The target is a winged helix-turn-helix transcriptional regulator, possibly represented here by a single domain. Its site spans several helices and adjoining loops, with aromatic side chains lying among acidic ones. All structures and binding outcomes below are computed predictions, not measurements.

Target sequence: MNVYILYMEADRSIFVETFGGAPYVRVLDFLLTFRDFDYSKSQVAKEAGVARATIEKIWKTLLNKGFIAKTRIIGRATMYKLNTKNPEIKALLELDFKISQAKTEEAFNKDKQKILA

Starting binder sequence: MTEQQKLSLEILDLVLEAVKSKGEKKKELGEKLEEKMQKEPEPYRRAVKIIYKAKKAGPEATEEQKKAMRKALRFLKGESPLLYLAAQQLPQ

Here is the predicted structure of the unmutated complex.
């Protein structure tokens, strides 16, 4: 595995930049960004930089809203995945797409303004 | 837009069109996509390749492939949002 690709910083996500870095938003950002695989609750807490006690309340909320779904059990760990069939999740994925696209267009417009000044 | 950003926008447009296409047209778009991707500089090209390999492996992806994909996705989301968007649309 080539490891010189790089670093990860939670605050570099356009989603987090847009909505702030509260624990709930950081957990959503992780699930939206890494939606192709399932994860345990502990793994998400670790990856999103969220304390164990804090993830418990967030996880209850995510399950109650139908934002995540159980996929399988591995040993003692229950695995979960973003529920991409949920209409609210579909809307969040589209929002993440559009804000990412808009940020790129803003950078282009700023460069154009500098040239014309 | 930089020249890299213009190339990345072309790649995103090709991927979005390929997702909506079938048969021969999808194959042609895939070939154009691969050609354009060869022009992306490192480390951007490698990041997209890592993501593609992990998506293609699907349930067979190793924990190391999943971790590499997470690093690659975070890198692109921060440094090249257009390539991030394109990579997210790649098929499994």
């Amino acid at each position: 595995m080539n490891v010189y690709i790089l670093y990860m910083e939670a605050d570099r996500s356009i989603f987090v930049e847009t909505f702030g870095g509260a624990p709930y938003v950081r957990v959503l950002d992780f699930l939206l960004t890494f939606r192709d695989f399932d994860y345990s609750k502990s793994q998400v807490a670790k990856e999103a930089g969220v304390a164990r006690a804090t993830i418990e309340k967030i996880w209850k909320t995510l399950l109650n809203k139908g934002f995540i779904a159980k996929t399988r059990i591995i040993g003692r760990a229950t695995m979960y995945k973003l529920n991409t069939k949920n209409p609210e999740i579909k809307a969040l994925l589209e929002l993440d797409f559009k804000i990412s696209q808009a940020k790129t267009e803003e950078a282009f417009n700023k460069d154009k303004q500098k040239i014309l000044a | 837009m930089t020249e890299q950003q213009k190339l990345s926008l072309e790649i995103l447009d090709l991927v979005l069109e390929a997702v909506k296409s079938k048969g021969e047209k999808k194959k042609e778009l895939g070939e154009k996509l691969e050609e354009k991707m060869q022009k992306e500089p490192e480390p951007y090209r490698r990041a997209v390749k890592i993501i593609y390999k992990a998506k293609k492996a699907g349930p067979e992806a190793t924990e190391e492939q999943k971790k590499a994909m997470r690093k690659a996705l975070r890198f692109l989301k921060g440094e090249s949002p257009l390539l991030y968007l394109a990579a997210q649309q790649l098929p499994q």

The binder is a 92-residue helical miniprotein that initially faces the target mainly through helices 4 and 5. Each variant is built on and compared with the parent, the best design up to that point.

## Variant 1: L85R

L85R is predicted to improve binding. In binder helix 5, Leu85 lies against the target's Phe97, Ser100 and Gln101. Arginine keeps the Phe97 contact and adds a salt bridge to target Glu94, which suggests that a long, cationic side chain suits this boundary between aromatic and acidic surface. The pose also shifts, so the gain may not be wholly local. L85R is carried forward.

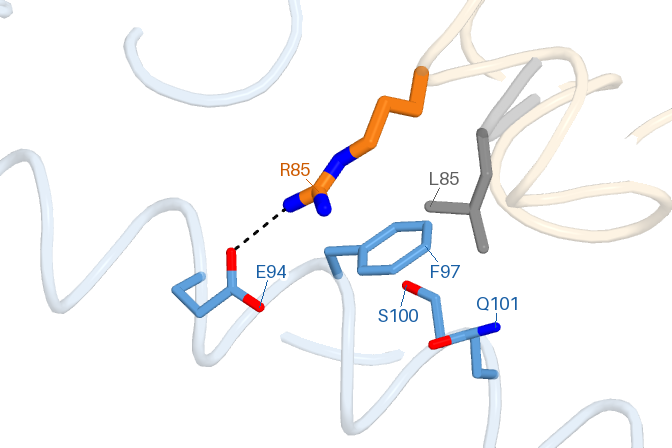
L85R near target Glu94, Phe97, Ser100 and Gln101, with the old side chain in gray, the new one in orange and target residues in blue. These views use one predicted model apiece and draw its polar contacts as dashes; the description keeps to bonds found in a majority of the models.

## Variant 2: R46E

For R46E, the prediction is no real difference in affinity. Arg46 in binder helix 3 touches target Asn2, whereas glutamate finds no lasting partner. Both the contact and the positive charge appear dispensable. The parent is retained.

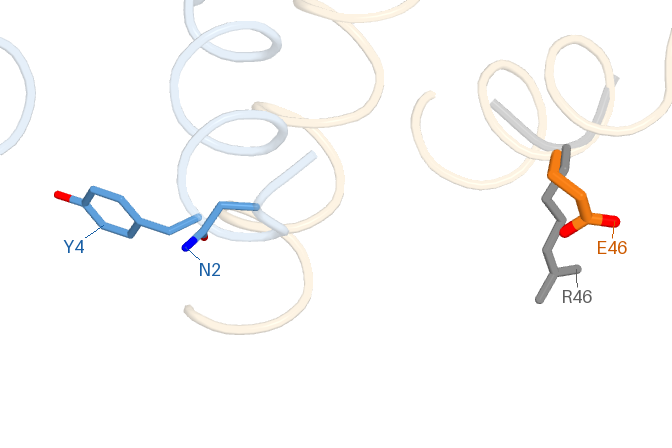
R46E beside target Asn2 and Tyr4.

## Variant 3: R74Q

Bearing R74Q, the binder is predicted to bind far less strongly. Arg74 in binder helix 4 rests on target Phe34, but the shorter, neutral glutamine only grazes Phe34 and Tyr7. Binder Arg70 also loses contact with target Phe30. Arginine's reach probably helps seat this helix on the aromatic patch, and it is kept.

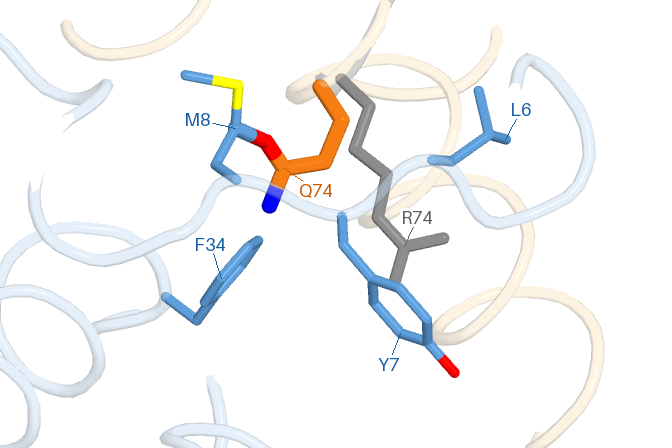
R74Q near target Leu6, Tyr7, Met8 and Phe34, with the old binder superposed on the new pose.

## Variant 4: E42D

E42D greatly worsens predicted binding and is not adopted. Neither side chain at this position in binder helix 3 makes a persistent target contact. Elsewhere, binder Thr2 leaves target Phe108, and binder Gln92 loses its hydrogen bond to the backbone of target Asp36. Local contacts do not explain the result, although aspartate's lower helix propensity could contribute.

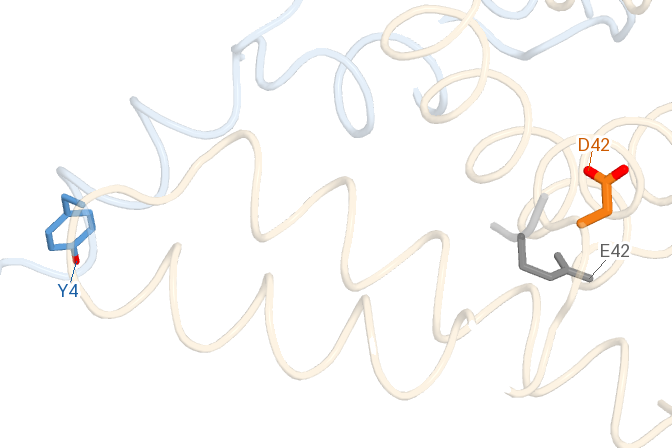
E42D with target Tyr4.

## Variant 5: R70W

With R70W, the binder is expected to bind less readily. Arg70 in binder helix 4 lies against the target's Phe30 and Phe34 and forms a salt bridge with its Glu47. Tryptophan touches all of these, as well as target Tyr39, but cannot pair with the acid. Added aromatic packing apparently does not replace the charge, so Arg70 stays.

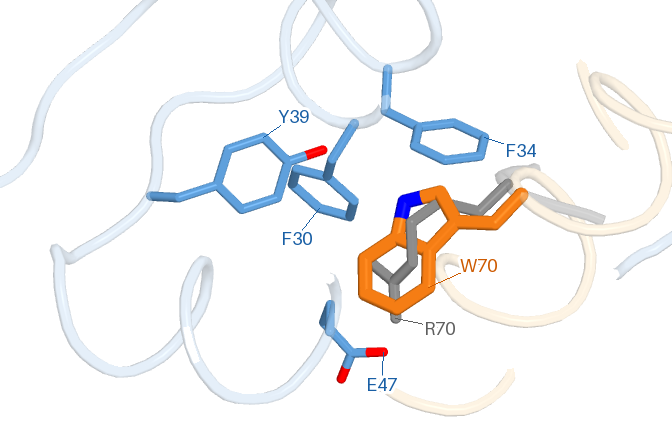
R70W among target Phe30, Phe34, Tyr39 and Glu47.

## Variant 6: K55A and Q88D

Together, K55A and Q88D are predicted to impair binding severely. In the parent, Lys55 of helix 3 forms a salt bridge with target Asp36, while Gln88 of helix 5 hydrogen-bonds to the backbone of target Thr33 and touches target Arg35. The variant cannot be placed reliably on the target, so its contacts are unknown. Removing a cation and adding an anion near Asp36 may be unfavorable, but the two effects cannot be separated here. Neither mutation is kept.

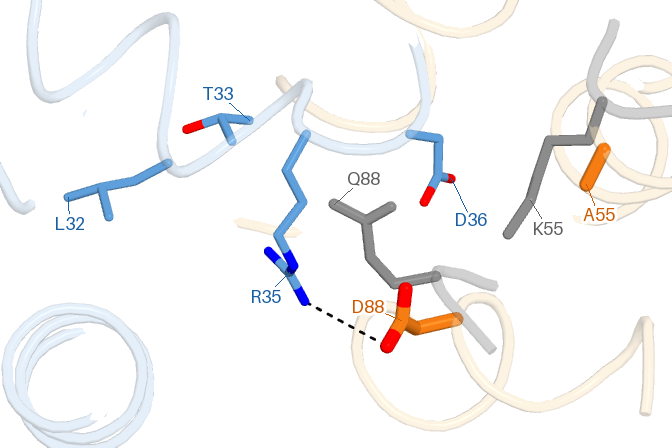
K55A and Q88D with target Leu32, Thr33, Arg35 and Asp36.

## Variant 7: R70I

The predicted result of R70I is a large loss in affinity. Isoleucine still touches target Phe34 and Glu47, but gives up both the salt bridge and the contact with target Phe30. Binder Tyr84 gains a contact with target Thr33, evidently without compensating. Compared with tryptophan, isoleucine covers less of the aromatic patch, which may explain the greater penalty. The parent stands.

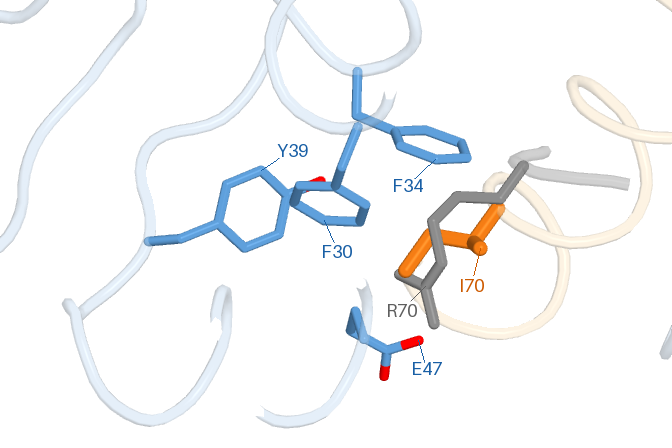
R70I among target Phe30, Phe34, Tyr39 and Glu47.

## Variant 8: K77M

Carrying K77M, the binder is modelled as binding much less strongly. Lys77 in binder helix 4 forms salt bridges with target Asp29 and Asp96 and a hydrogen bond with target Thr33. Methionine, similar in shape but uncharged, only rests against target Ser13. The pose shifts, and binder Pro81 leaves target Phe97 and Ser100. The lysine's charge appears to hold the binder in register, and it is retained.

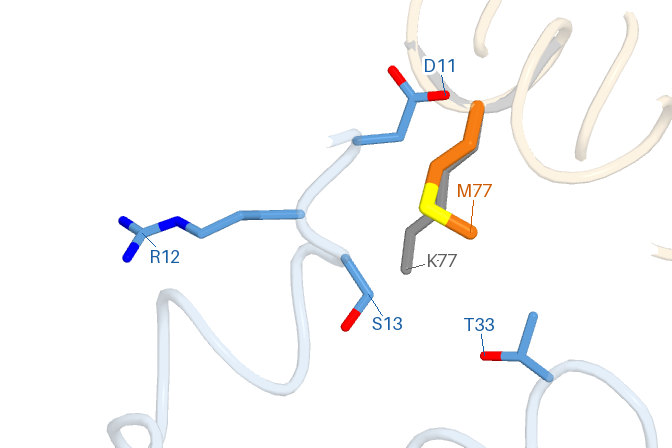
K77M near target Asp11, Arg12, Ser13 and Thr33, with the old binder superposed on the new pose.

## Variant 9: L9E and M69A

The combination of L9E and M69A improves computed binding. Position 9 in binder helix 1 has no stable target contact before or after. In helix 4, Met69 touches target Asp36 and Phe37, whereas alanine touches only Phe37. Binder Arg70 now meets target Tyr39, and binder Tyr84 hydrogen-bonds to the backbone of target Thr33, though binder Ala61 leaves Phe37. Removing a hydrophobic group from beside an acid may help, but neither mutation can be credited alone. Both enter the parent.

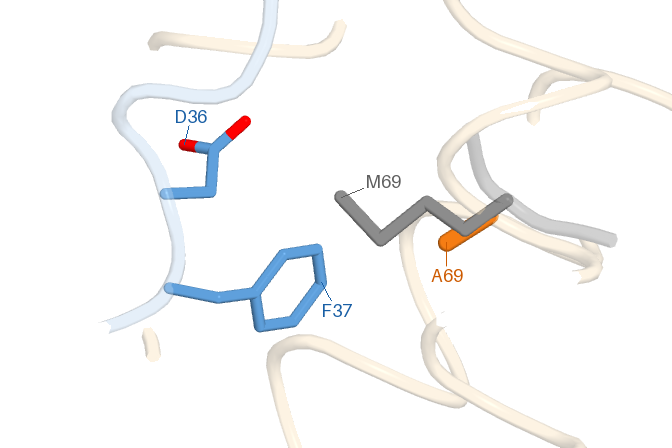
M69A beside target Asp36 and Phe37.

## Variant 10: A69Q

With A69Q, the binder is predicted to bind more readily. Glutamine trades alanine's contact with target Phe37 for packing and a hydrogen bond with target Asp36. Its amide can donate to the carboxylate, as neither alanine nor methionine can, which plausibly explains the gain. Binder Ala61 also returns to Phe37, binder Arg70 hydrogen-bonds to target Tyr39, and binder Phe75 meets target Ala10, while Tyr84 loses its backbone hydrogen bond. A69Q is carried forward.

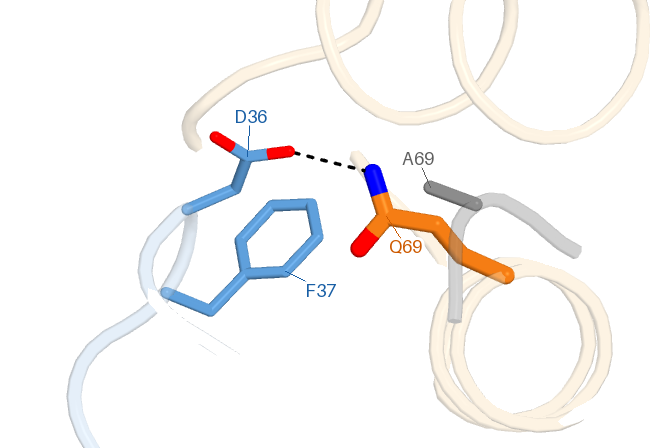
A69Q beside target Asp36 and Phe37.

## Variant 11: L12Y

L12Y is not expected to move binding appreciably. Neither leucine nor tyrosine engages the target from this position in binder helix 1, so the added ring has no partner there. The contact between binder Phe75 and target Ala10 lapses at no evident cost. The parent is unchanged.

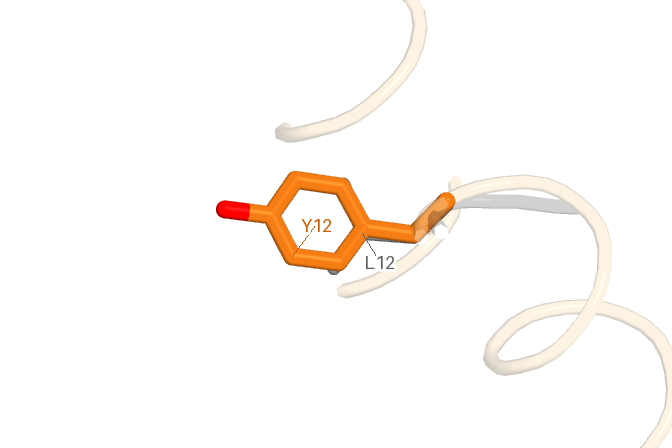
L12Y, with no target residue near enough to show.

## Variant 12: K27R

For K27R, the predicted affinity is about that of the parent, which is retained. This exchange in binder helix 2 preserves the charge, and neither residue holds a target contact. Binder Phe75 again leaves target Ala10, suggesting that this contact is marginal.

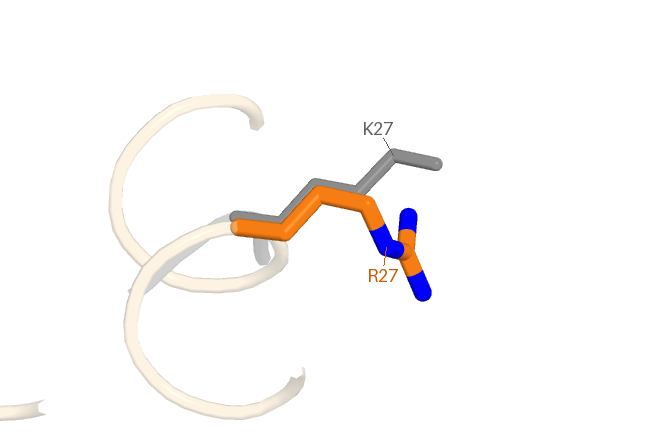
K27R, with no target residue in drawing range.

## Variant 13: G78K

Bearing G78K, the binder has essentially unchanged predicted affinity. Glycine and lysine alike only skim target Thr104 from binder helix 4. Binder Gln5 gains a hydrogen bond to target Glu105, while losses include the parent's salt bridge between binder Arg74 and target Asp29 and the packing of binder Gln69 on target Asp36. These changes may offset one another or simply be minor. The mutation is not kept.

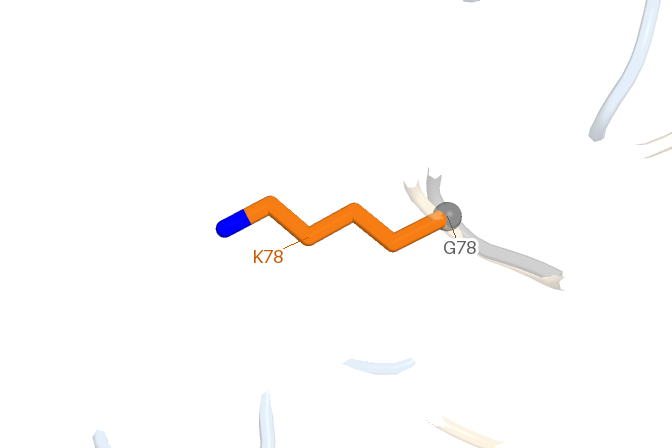
G78K, with no target residue close enough to be drawn.

## Variant 14: K55V

K55V worsens predicted binding. Valine still touches target Asp36 but cannot form the lysine's salt bridge. Binder Gln69 moves its packing from Asp36 to target Phe37, and binder Arg70 loses its hydrogen bond to target Tyr39. Nonpolar contact seems an incomplete substitute for charge pairing with this loop, so Lys55 remains.

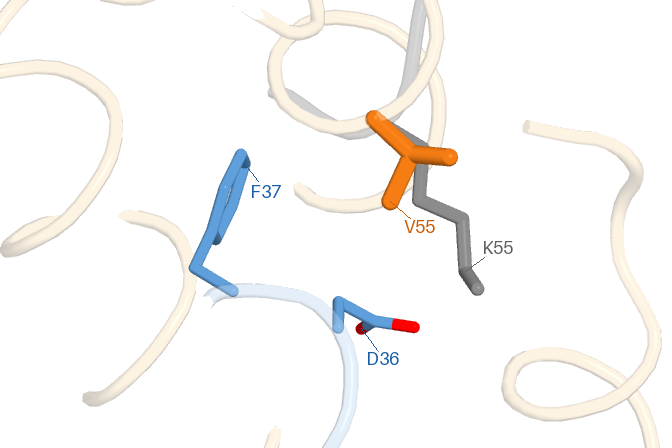
K55V beside target Asp36 and Phe37.

## Variant 15: R70V

With R70V, the binder is expected to bind far less readily. Valine reaches only target Phe34, abandoning the packing on Phe30, the hydrogen bond to Tyr39 and the salt bridge with Glu47. Binder Arg74 also loses its salt bridge with target Asp29. As with isoleucine, a short, branched side chain appears to lack both the reach and the charge this position needs. Arg70 is kept.

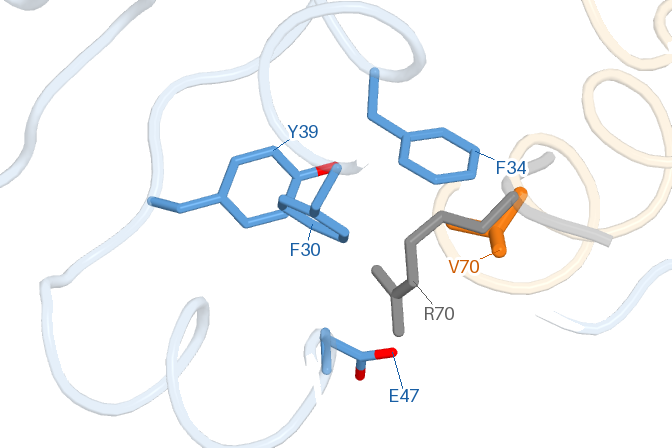
R70V among target Phe30, Phe34, Tyr39 and Glu47.

## Variant 16: L73Y

L73Y has little predicted effect on binding. Leu73 in binder helix 4 sits against target Phe34. Tyrosine preserves that contact and extends to target Asp36, forming a hydrogen bond. The new bond may add little because binder Lys55 and Gln69 already serve that acid in the parent, which is retained.

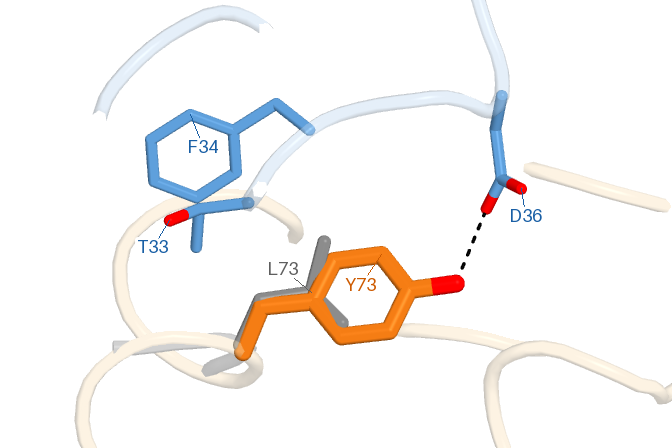
L73Y near target Thr33, Phe34 and Asp36.

## Variant 17: K77E and P81Q

For K77E with P81Q, the prediction is a large loss in affinity. Glu77 forfeits the lysine's bonds to target Asp29, Asp96 and Thr33, touching Ser13 instead. In binder helix 5, Pro81 lies along target Phe97, Ser100, Gln101 and Thr104, whereas Gln81 meets target Ile14 in a shifted pose. Repulsion between Glu77 and the aspartates would be consistent with the K77M result, but the share due to P81Q is unknown. Neither is adopted.

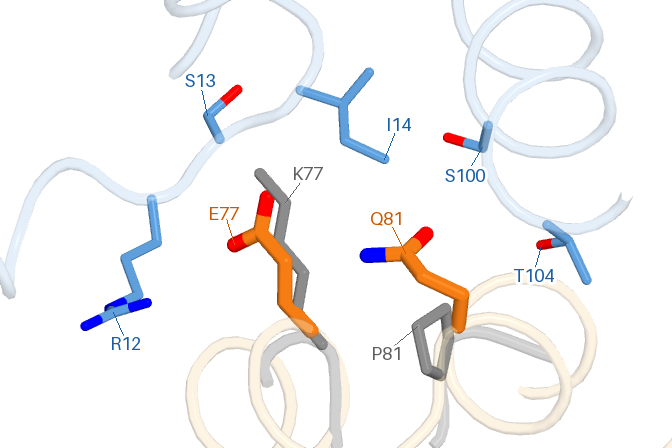
K77E and P81Q near target Arg12, Ser13, Ile14, Ser100 and Thr104, with the old binder superposed on the new pose.

## Variant 18: Q88L

Carrying Q88L, the binder is predicted to bind about as strongly as before. Leucine loses the glutamine's hydrogen bond to the backbone of target Thr33 and only brushes Thr33, Arg35 and Asp36. Binder Tyr84 takes up hydrogen bonds to that backbone and to Arg35, which may compensate. Gln88 therefore seems replaceable, although this does not show that aspartate would be tolerated. The parent stands.

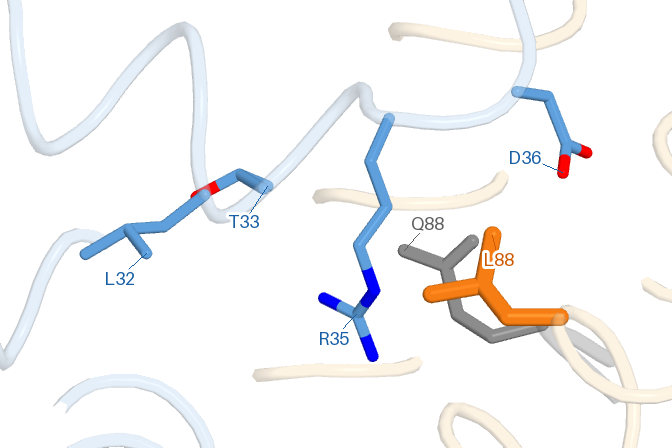
Q88L near target Leu32, Thr33, Arg35 and Asp36.

## Variant 19: K55G

K55G greatly weakens computed binding and is not kept. Glycine loses both the salt bridge and the packing with target Asp36, making only glancing contact with target Phe37. The neighboring contacts rearrange as they do with K55V. The larger penalty may reflect the complete loss of the side chain, together with glycine's tendency to destabilize helices.

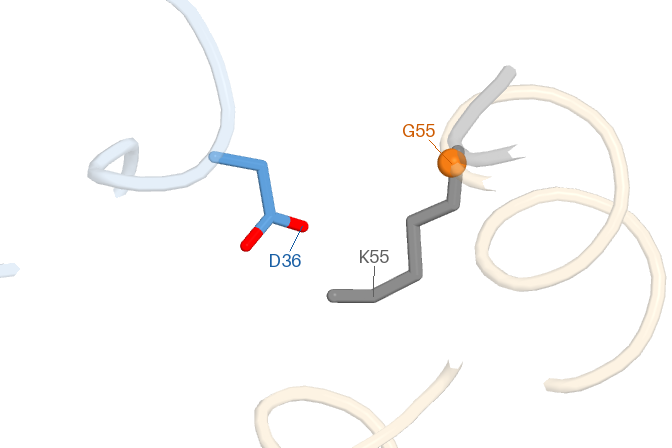
K55G beside target Asp36.

## The resulting design

The best design is variant 10, which differs from the start by L9E, M69Q and L85R. Its predicted binding is far better than that of the starting binder, and its interface is modelled with confidence.

Final binder sequence: MTEQQKLSEEILDLVLEAVKSKGEKKKELGEKLEEKMQKEPEPYRRAVKIIYKAKKAGPEATEEQKKAQRKALRFLKGESPLLYRAAQQLPQ

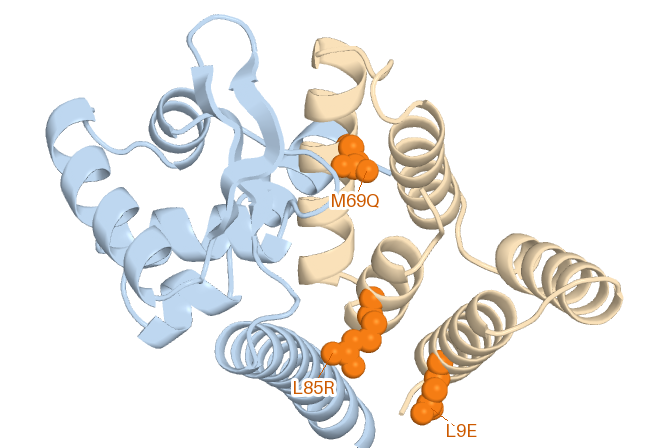
The final complex, with the target in pale blue, the binder in pale orange and side chains that differ from the start as orange spheres.

## What the target favors

The predictions favor long, positively charged binder side chains that reach the target's acids, often while lying across its aromatic rings. Helix 4 carries the core of the interface. Binder Arg70 covers target Phe30 and Phe34 and pairs with Glu47, binder Arg74 also rests on Phe34, and binder Lys77 sits between target Asp29 and Asp96. On one flank, target Asp36 favors a cation at binder position 55 and a hydrogen-bond donor such as glutamine at 69. On the other, arginine is preferred to leucine at binder position 85, where it spans target Phe97 and Glu94.

Binder positions 12, 27, 46, 73, 78 and 88 tolerate the single mutations tried without predicted benefit, even when a hydrogen bond is added. The predictions argue against uncharged replacements at 55, 70, 74 and 77, particularly short ones at 55 and 70, and against trading a salt bridge for hydrophobic bulk. They also disfavor aspartate at 42, showing that a conservative mutation can be costly without any steady target contact.